# An antibody Fv against a Corynebacterium TIR domain-containing protein

The target, a TIR domain-containing protein from Corynebacterium sp.: MTTTAYYSFHHKNDDHRVRLVHEIDTVTGQPLLEKQEWDRVKAGGNRAVKEWVDEKMSASDVVIVLVGGESAGRHWVGHEIEQAWEDGIPLLGVRIHGLAGAEGEVGEEGEDPFGRVDGVHGVPLFDPTQRDEHGEIDSAATLATLRERLPEWAGQGVIGA

The starting Fv, with heavy (HC) and light (LC) chains each numbered sequentially: VH: QVQLVQSGAEVKKPGASVKVSCKASGYTFRSDPIHWVRQAPGQGLEWMGEISISIIYTNYNEKFKSRVTMTRDTSTSTVYMELSSLRSEDTAVYYCARQDYSTNKFLWGQGTTVTVSS VL: DIQMTQSPSSLSASVGDRVTITCRASQGIASLVAWYQQKPGKAPKLLIYSASSLNTGVPSRFSGSGSGTDFTFTISSLQPEDIATYYCQQYYDSRLTFGQGTKLEIK

Predicted structure:
């Protein structure tokens, strides 16, 4: 059986990196909506977004926060963390700033988002980032490490309550 | 039953600060934002910023950013708005309003009158 | 910031009249508009949310419509207790903005 995950992420900032994660077939993520489809969900306001999120989370074995440079500042990422914690869904984080963006660029390491949510603690934050001999981020090696380790990490989520 | 109860009226001199509280009760999600909105006498409604109780998150209107600080106390489900360097044009009723993500509805506190006069 | 342009700024009507207030957004905001009634010394009271959904306990003579940029609020048969100032508000962006208000009086 393949682990199913709900990926929580900064939609605009990390879209390309998240698609790379979603292509890792040893863990099944929620369907990624195209911009037009997501705009239709958002047109129903925060209620419609929350209903969509609740549906996808309840169908998942684990919630994985994909942490980019600005994920911790996004209120919706915090809201999803709170929901997973309160619903007793296993929760963990994975840093993705080392993956190549749409133009091949690497991101900056972001703040740990779990510390920003009241009562949430002990959530593991895994980092697949690899560096070359000059200390520069190696995005290809980072993706290879993530592909290898993600199914193992997905089983290590922490439950709230 | 969701309720927002605000602190009482304040009279301040120019240059002082004021801190208004808003206590929230009877809700299922504490991460839903609480907005601060003010209304000067005879004027419309002006958004000042938003804060969450359970998430470390604030977002300020640039007009007030240098003078406003919003804080929260998670143990009492209370948010605060502090406005410094008060001027006469800061005389207004200050409201907190909760945006309920589950319903798309807003719930308003009763308002706090702040009067700035010499 | 998304500007909400509300008209008219004031309105005088007779009991039983149909009253219409409009609000236009400076960009598309889907249906994420609320309408409020405010009486002197009171907090705004939510009447309509999501452009057309009636809040609990609000009389059916109040209604709203529109999507995108153009929104309409209607009182089908004006009552004496409807004297108030009315505001539209967008919540498409978390940085909330409000119409300038419409002061409604009874002739």
């Amino acid at each position: 059986m393949t682990t199913t995950a709900y990926y929580s992420f900064h939609h605009k900032n990390d879209d390309h990196r998240v698609r790379l994660v979603h292509e890792i077939d040893t863990v099944t993520g929620q369907p990624l909506l195209e911009k037009q489809e997501w705009d239709r969900v958002k047109a129903g306001g925060n209620r419609a977004v929350k209903e969509w999120v609740d549906e996808k989370m309840s169908a998942s074995d684990v919630v994985i926060v994909l942490v980019g440079g600005e994920s911790a500042g996004r209120h919706w990422v915090g809201h999803e963390i709170e929901q997973a914690w309160e619903d007793g869904i296993p929760l963990l984080g994975v840093r993705i700033h080392g993956l190549a963006g749409a133009e091949g660029e690497v991101g900056e390491e972001g703040e740990d988002p779990f510390g920003r949510v009241d009562g949430v603690h002990g959530v593991p934050l895994f980092d697949p980032t690899q560096r070359d001999e000059h200390g520069e981020i190696d995005s290809a090696a980072t993706l290879a490490t993530l592909r290898e380790r993600l199914p193992e990490w997905a089983g290590q989520g922490v439950i709230g309550a | 039953q969701v309720q927002l109860v605000q602190s009482g009226a304040e009279v301040k001199k120019p240059g002082a600060s004021v801190k208004v509280s808003c206590k929230a009760s009877g809700y299922t999600f504490r991460s839903d934002p609480i907005h601060w909105v003010r209304q000067a006498p005879g004027q419309g409604l002006e958004w000042m910023g938003e804060i969450s109780i359970s998430i470390i998150y604030t977002n300020y209107n640039e007009k007030f950013k240098s003078r406003v600080t919003m804080t929260r106390d998670t143990s009492t489900s209370t948010v605060y708005m502090e406005l410094s360097s008060l001027r006469s044009e800061d005389t207004a009723v200050y409201y907190c309003a909760r945006q309920d993500y589950s319903t798309n509805k807003f719930l308003w506190g009763q308002g706090t009158t702040v009067t700035v006069s010499s | 910031d998304i500007q909400m342009t509300q008209s008219p700024s004031s309105l005088s009507a007779s009991v039983g009249d149909r009253v219409t207030i409009t609000c236009r957004a400076s960009q598309g905001i889907a249906s994420l508009v609320a309408w409020y009634q405010q009486k002197p010394g009171k907090a705004p009271k939510l009447l309509i949310y999501s452009a057309s959904s009636l809040n609990t306990g609000v009389p059916s003579r109040f209604s709203g419509s529109g999507s995108g940029t153009d929104f309409t609020f209607t009182i089908s048969s004006l009552q004496p207790e409807d004297i108030a100032t009315y505001y539209c508000q967008q919540y498409y962006d978390s940085r909330l903005t409000f119409g300038q208000g419409t002061k409604l009086e009874i002739k």

None of these antibodies was made or assayed, so every structure and outcome is a computed prediction.

## LC leucine 32 to tyrosine

Engineered into the starting Fv, the LC leucine 32 to tyrosine mutation greatly loosened predicted binding. In CDR-L1, the leucine had rested on target Gly45, a loop residue that offers only backbone. The candidate could not be placed reliably, so I can only suspect that the ring was too bulky or polar there.

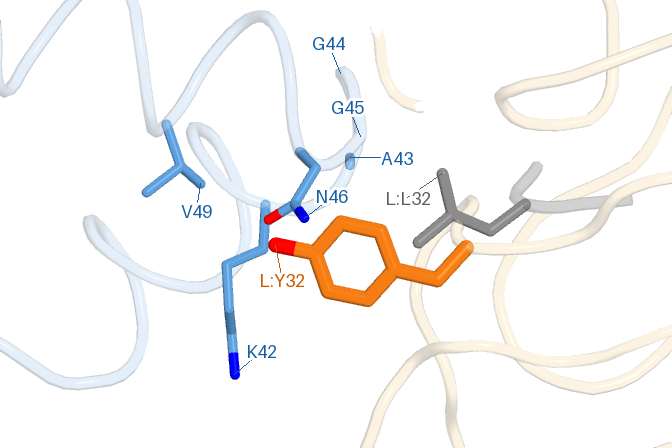
LC leucine 32 to tyrosine, with the old side chain gray, the new one orange, and target residues including Ala43, Gly45 and Asn46 blue. The close-ups each come from a single predicted structure, whose polar contacts are dashed; only those that persist from model to model count as bonds in the text.

## HC aspartate 32 to tyrosine and serine 102 to proline

The starting Fv was altered by HC aspartate 32 to tyrosine and serine 102 to proline, and its modelled grip became much looser. HC Asp32 had only grazed target His79, and HC Ser102 target Arg47 and Lys50. No dependable pose emerged, and either mutation might have distorted its loop.

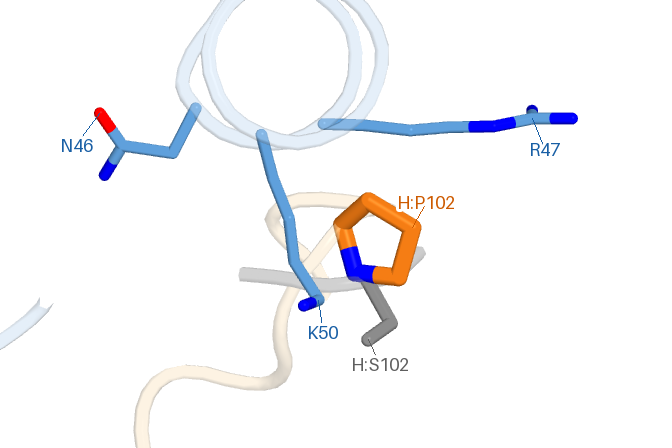
HC serine 102 to proline, overlaid on the parent's pose beside target Asn46, Arg47 and Lys50.

## HC phenylalanine 29 to leucine and arginine 30 to lysine

All told, the candidate with HC phenylalanine 29 to leucine and arginine 30 to lysine was predicted to bind far more weakly. HC Arg30 had formed a salt bridge with target Asp118, whereas the lysine paired with target Glu86 and lay against Glu82. Keeping the charge did not keep the partner. HC position 29 made no lasting contact either way, though its mutation may have contributed.

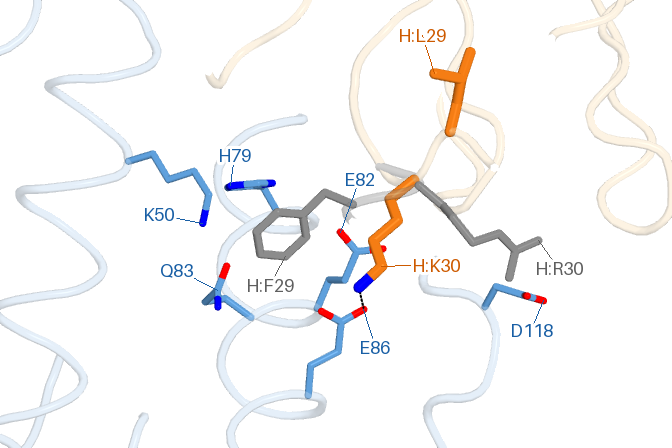
HC phenylalanine 29 to leucine and arginine 30 to lysine, with target Glu82, Glu86 and Asp118.

## HC isoleucine 56 to proline

The HC isoleucine 56 to proline candidate was expected to bind worse. This CDR-H2 isoleucine had both leaned on target Arg116 and hydrogen-bonded to it through the main chain. Proline, which lacks an amide hydrogen, kept only the packing. HC Ser31 also lost its backbone bond to target His75, and new contacts elsewhere apparently did not compensate.

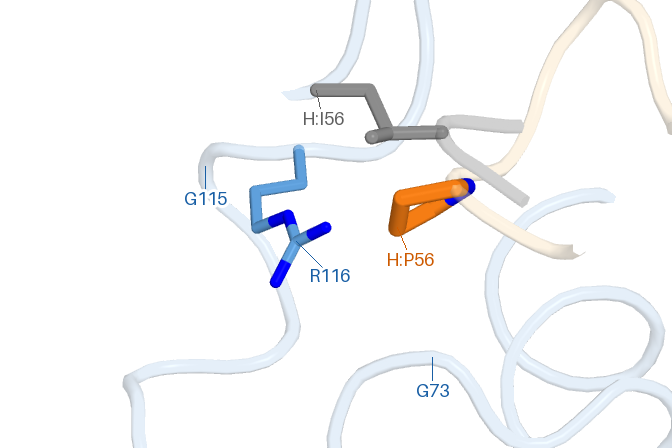
HC isoleucine 56 to proline, with target Gly73, Gly115 and Arg116.

## HC isoleucine 55 to methionine and glutamine 99 to threonine

Built into the parent, still the starting Fv, HC isoleucine 55 to methionine and glutamine 99 to threonine loosened computed binding. Locally little changed: methionine still covered target Gly78, and threonine still only brushed target Asn46. However, the Fv shifted, gaining some contacts while HC Arg30 and Ser54 lost their bonds to target Asp118, and HC Ser31 its bond to target His79. Either mutation could have caused the movement.

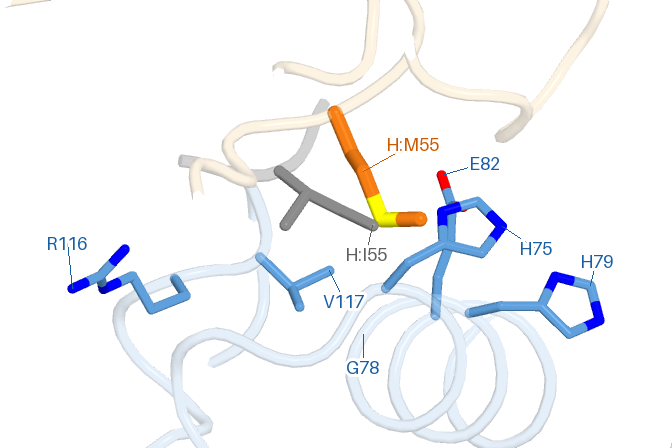
HC isoleucine 55 to methionine, with target His75, Gly78 and His79.

## HC aspartate 32 to arginine and LC leucine 32 to tyrosine

The parent was altered by HC aspartate 32 to arginine and LC leucine 32 to tyrosine. Its predicted grip weakened sharply, leaving no trustworthy pose. The LC tyrosine had done the same alone, so this said little about arginine near target His79, except that it brought no rescue.

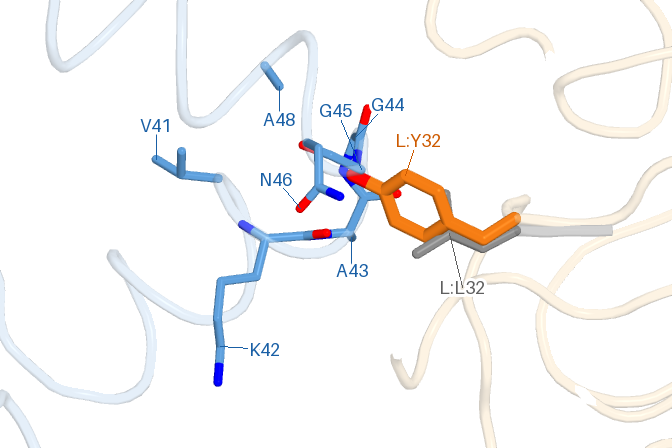
LC leucine 32 to tyrosine, overlaid on the parent's pose beside target Ala43, Gly44 and Gly45.

## HC isoleucine 55 to alanine

Overall, the HC isoleucine 55 to alanine candidate bound far more weakly in the model. Isoleucine had lain over target Gly78, where the absence of a side chain leaves room on a helix. Alanine was probably too short to fill that space, although the complex was too uncertain to confirm it.

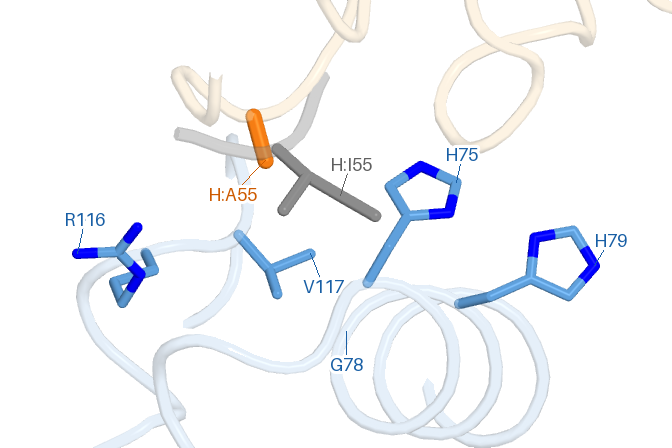
HC isoleucine 55 to alanine, overlaid on the parent's pose beside target Gly78, His79 and Val117.

## HC proline 33 to glycine

The HC proline 33 to glycine candidate was predicted to bind much worse, and it found no convincing orientation. The proline's glancing contact with target His75 hardly explained that. Replacing the most constrained residue with the most flexible may have slackened CDR-H1.

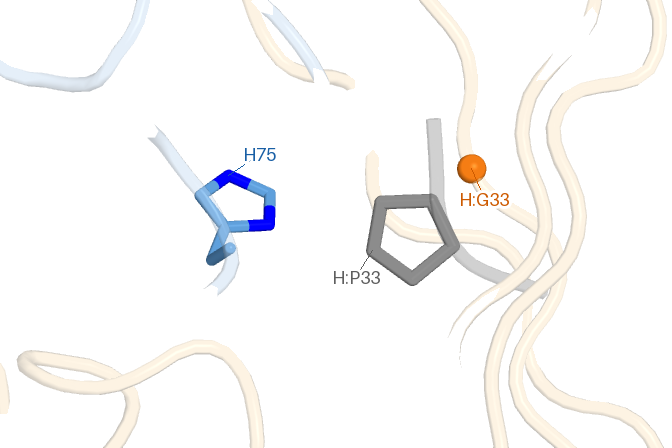
HC proline 33 to glycine, beside target His75.

## HC asparagine 104 to aspartate and LC arginine 95 to serine

Introduced together, HC asparagine 104 to aspartate and LC arginine 95 to serine tightened predicted binding, and this candidate became the parent. The asparagine had hydrogen-bonded to the backbone of target Gly44 and Arg47. The aspartate instead settled against Arg47, plausibly helped by their opposite charges. HC Ser102 also met target Lys50, and HC Ser31 gained a backbone bond to target Glu82. LC position 95 had no persistent target contact before or after, but the two mutations' effects could not be separated.

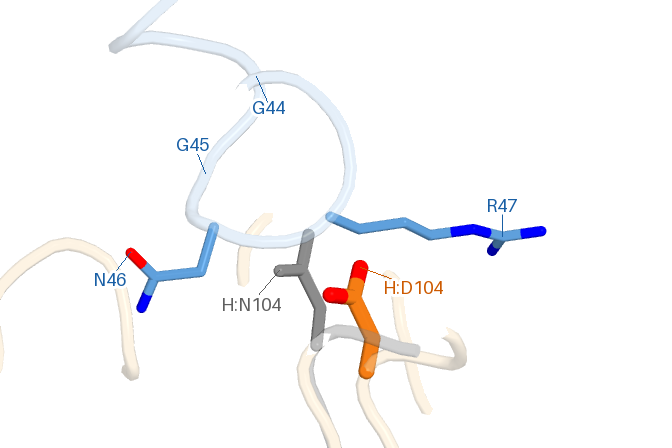
HC asparagine 104 to aspartate, with target Gly44 through Arg47.

## HC threonine 103 to serine and LC leucine 32 to glutamate

The new parent was altered by HC threonine 103 to serine and LC leucine 32 to glutamate, which greatly loosened its modelled hold. The serine gave up a faint contact with target Arg47. The glutamate still lay on target Gly45, perhaps at the cost of stripping water from a charge with no partner, though neither mutation was tried alone.

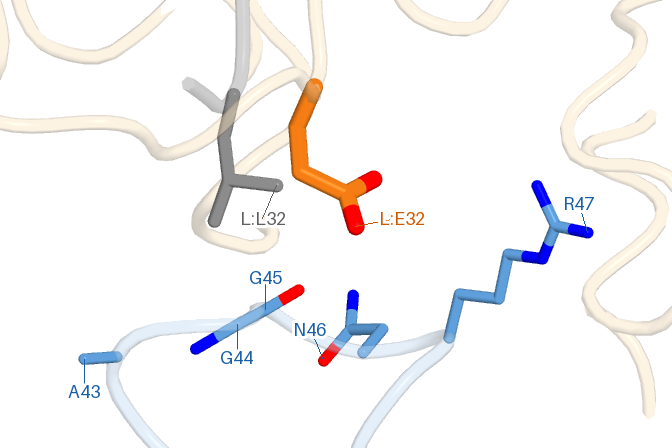
LC leucine 32 to glutamate, with target Ala43 through Arg47.

## HC phenylalanine 29 to serine

All told, the HC phenylalanine 29 to serine candidate was computed to bind more strongly, and it became the parent. The ring had only skimmed target Lys50, His79, Glu82 and Gln83, and serine made no regular contact. The backbone bond from HC Ser31 to target Glu82 disappeared, as did a hydrogen bond from HC Thr74 to target Asp118. The contacts therefore did not explain the gain.

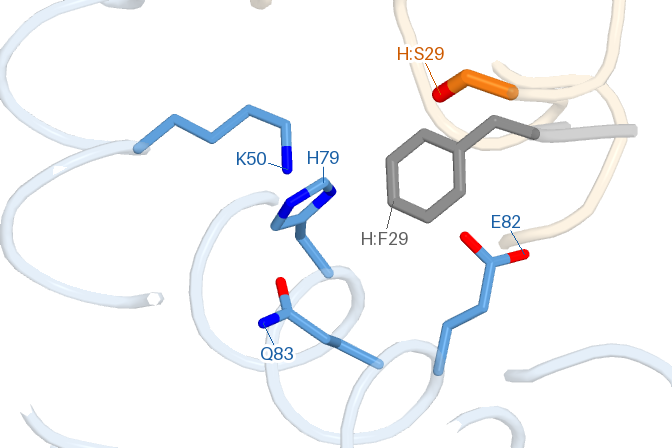
HC phenylalanine 29 to serine, with target Lys50, His79, Glu82 and Gln83.

## HC isoleucine 55 to threonine

The HC isoleucine 55 to threonine candidate was expected to bind far worse. In this parent, isoleucine covered target Gly78 and His79, but the smaller, more polar threonine reached only Gly78. HC Tyr57 and Thr74 gained contacts, while HC Asp104 came off target Arg47. Threonine shares isoleucine's branching, so the missing nonpolar bulk seemed to matter, as with alanine.

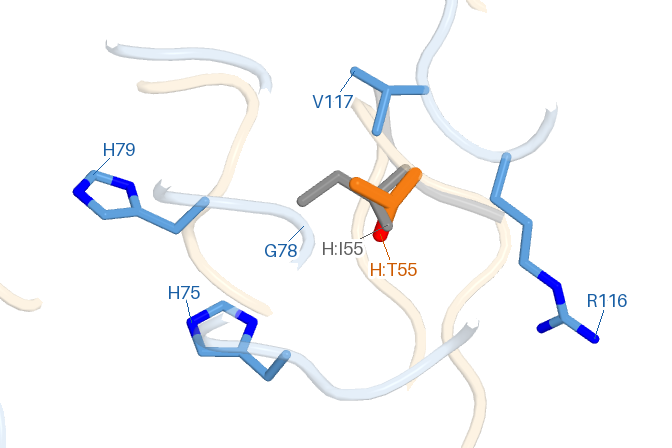
HC isoleucine 55 to threonine, with target His75, Gly78 and His79.

## HC glutamine 99 to tyrosine

Placed in the parent, the HC glutamine 99 to tyrosine mutation loosened predicted binding. Glutamine had scarcely reached target Asn46, whereas tyrosine packed against it and hydrogen-bonded to it, and HC Asp104 engaged it too. But HC Tyr101 lost its hydrogen bonds to target Arg47 and His75, and LC Ala30 left target Ala43. Accommodating the ring probably disturbed the rest of CDR-H3.

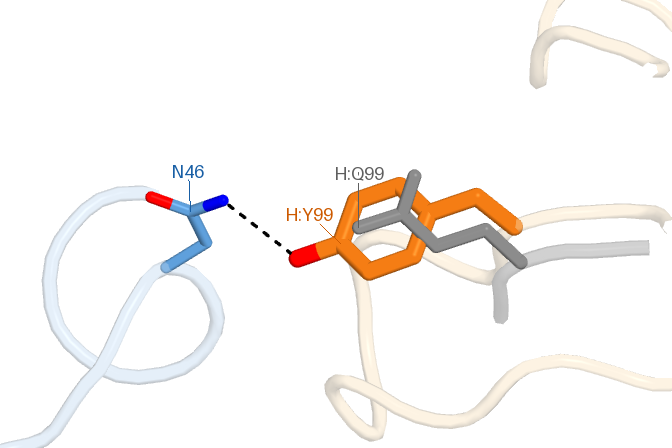
HC glutamine 99 to tyrosine, beside target Asn46.

## HC glutamine 99 to aspartate

The same parent was altered by HC glutamine 99 to aspartate. Its predicted grip tightened, and the mutation was kept. Aspartate also hydrogen-bonded to target Asn46, but HC Tyr101 retained its bonds, and HC Pro33 now sat against target His75. The short carboxylate apparently reached Asn46 without crowding its neighbours.

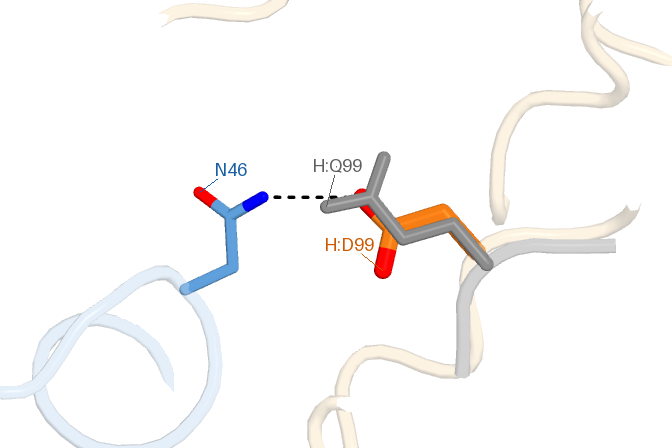
HC glutamine 99 to aspartate, beside target Asn46.

## The combined mutations

The best design carried HC phenylalanine 29 to serine, glutamine 99 to aspartate and asparagine 104 to aspartate, plus LC arginine 95 to serine. It was predicted to bind far better than the starting Fv, with a confidently modelled interface.

Its sequence: VH: QVQLVQSGAEVKKPGASVKVSCKASGYTSRSDPIHWVRQAPGQGLEWMGEISISIIYTNYNEKFKSRVTMTRDTSTSTVYMELSSLRSEDTAVYYCARDDYSTDKFLWGQGTTVTVSS VL: DIQMTQSPSSLSASVGDRVTITCRASQGIASLVAWYQQKPGKAPKLLIYSASSLNTGVPSRFSGSGSGTDFTFTISSLQPEDIATYYCQQYYDSSLTFGQGTKLEIK

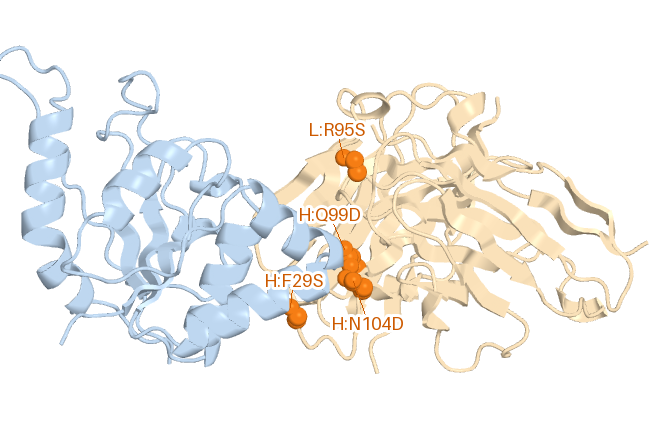
The whole final complex, with the target pale blue, the Fv pale orange and the mutated side chains as orange spheres.

## What the predictions favored

Around target Glu82 and Asp118, the predictions favored arginine at HC 30 for the salt bridge and small hydrogen-bonding serines at HC 31 and 54. Nearby, they preferred isoleucine's nonpolar bulk at HC 55 over target Gly78 and His79, and a free backbone amide at HC 56 for target Arg116. HC Pro33, Tyr57 and Tyr101 set their rings against target His75, with Tyr101 also reaching target Trp76, Asn46 and Arg47.

At target Asn46 and Arg47, short acidic side chains fared best, clearly at HC 99 and less certainly at HC 104, which changed only alongside LC 95. Leucine remained the preferred LC 32 residue over target Gly45, and serine outdid phenylalanine at HC 29.

The models argued against shrinking HC 55, proline at HC 56, glycine at HC 33, and tyrosine at HC 99 or LC 32. A new contact was most promising when it left the existing bonds to target His75, Arg116 and Asp118 intact.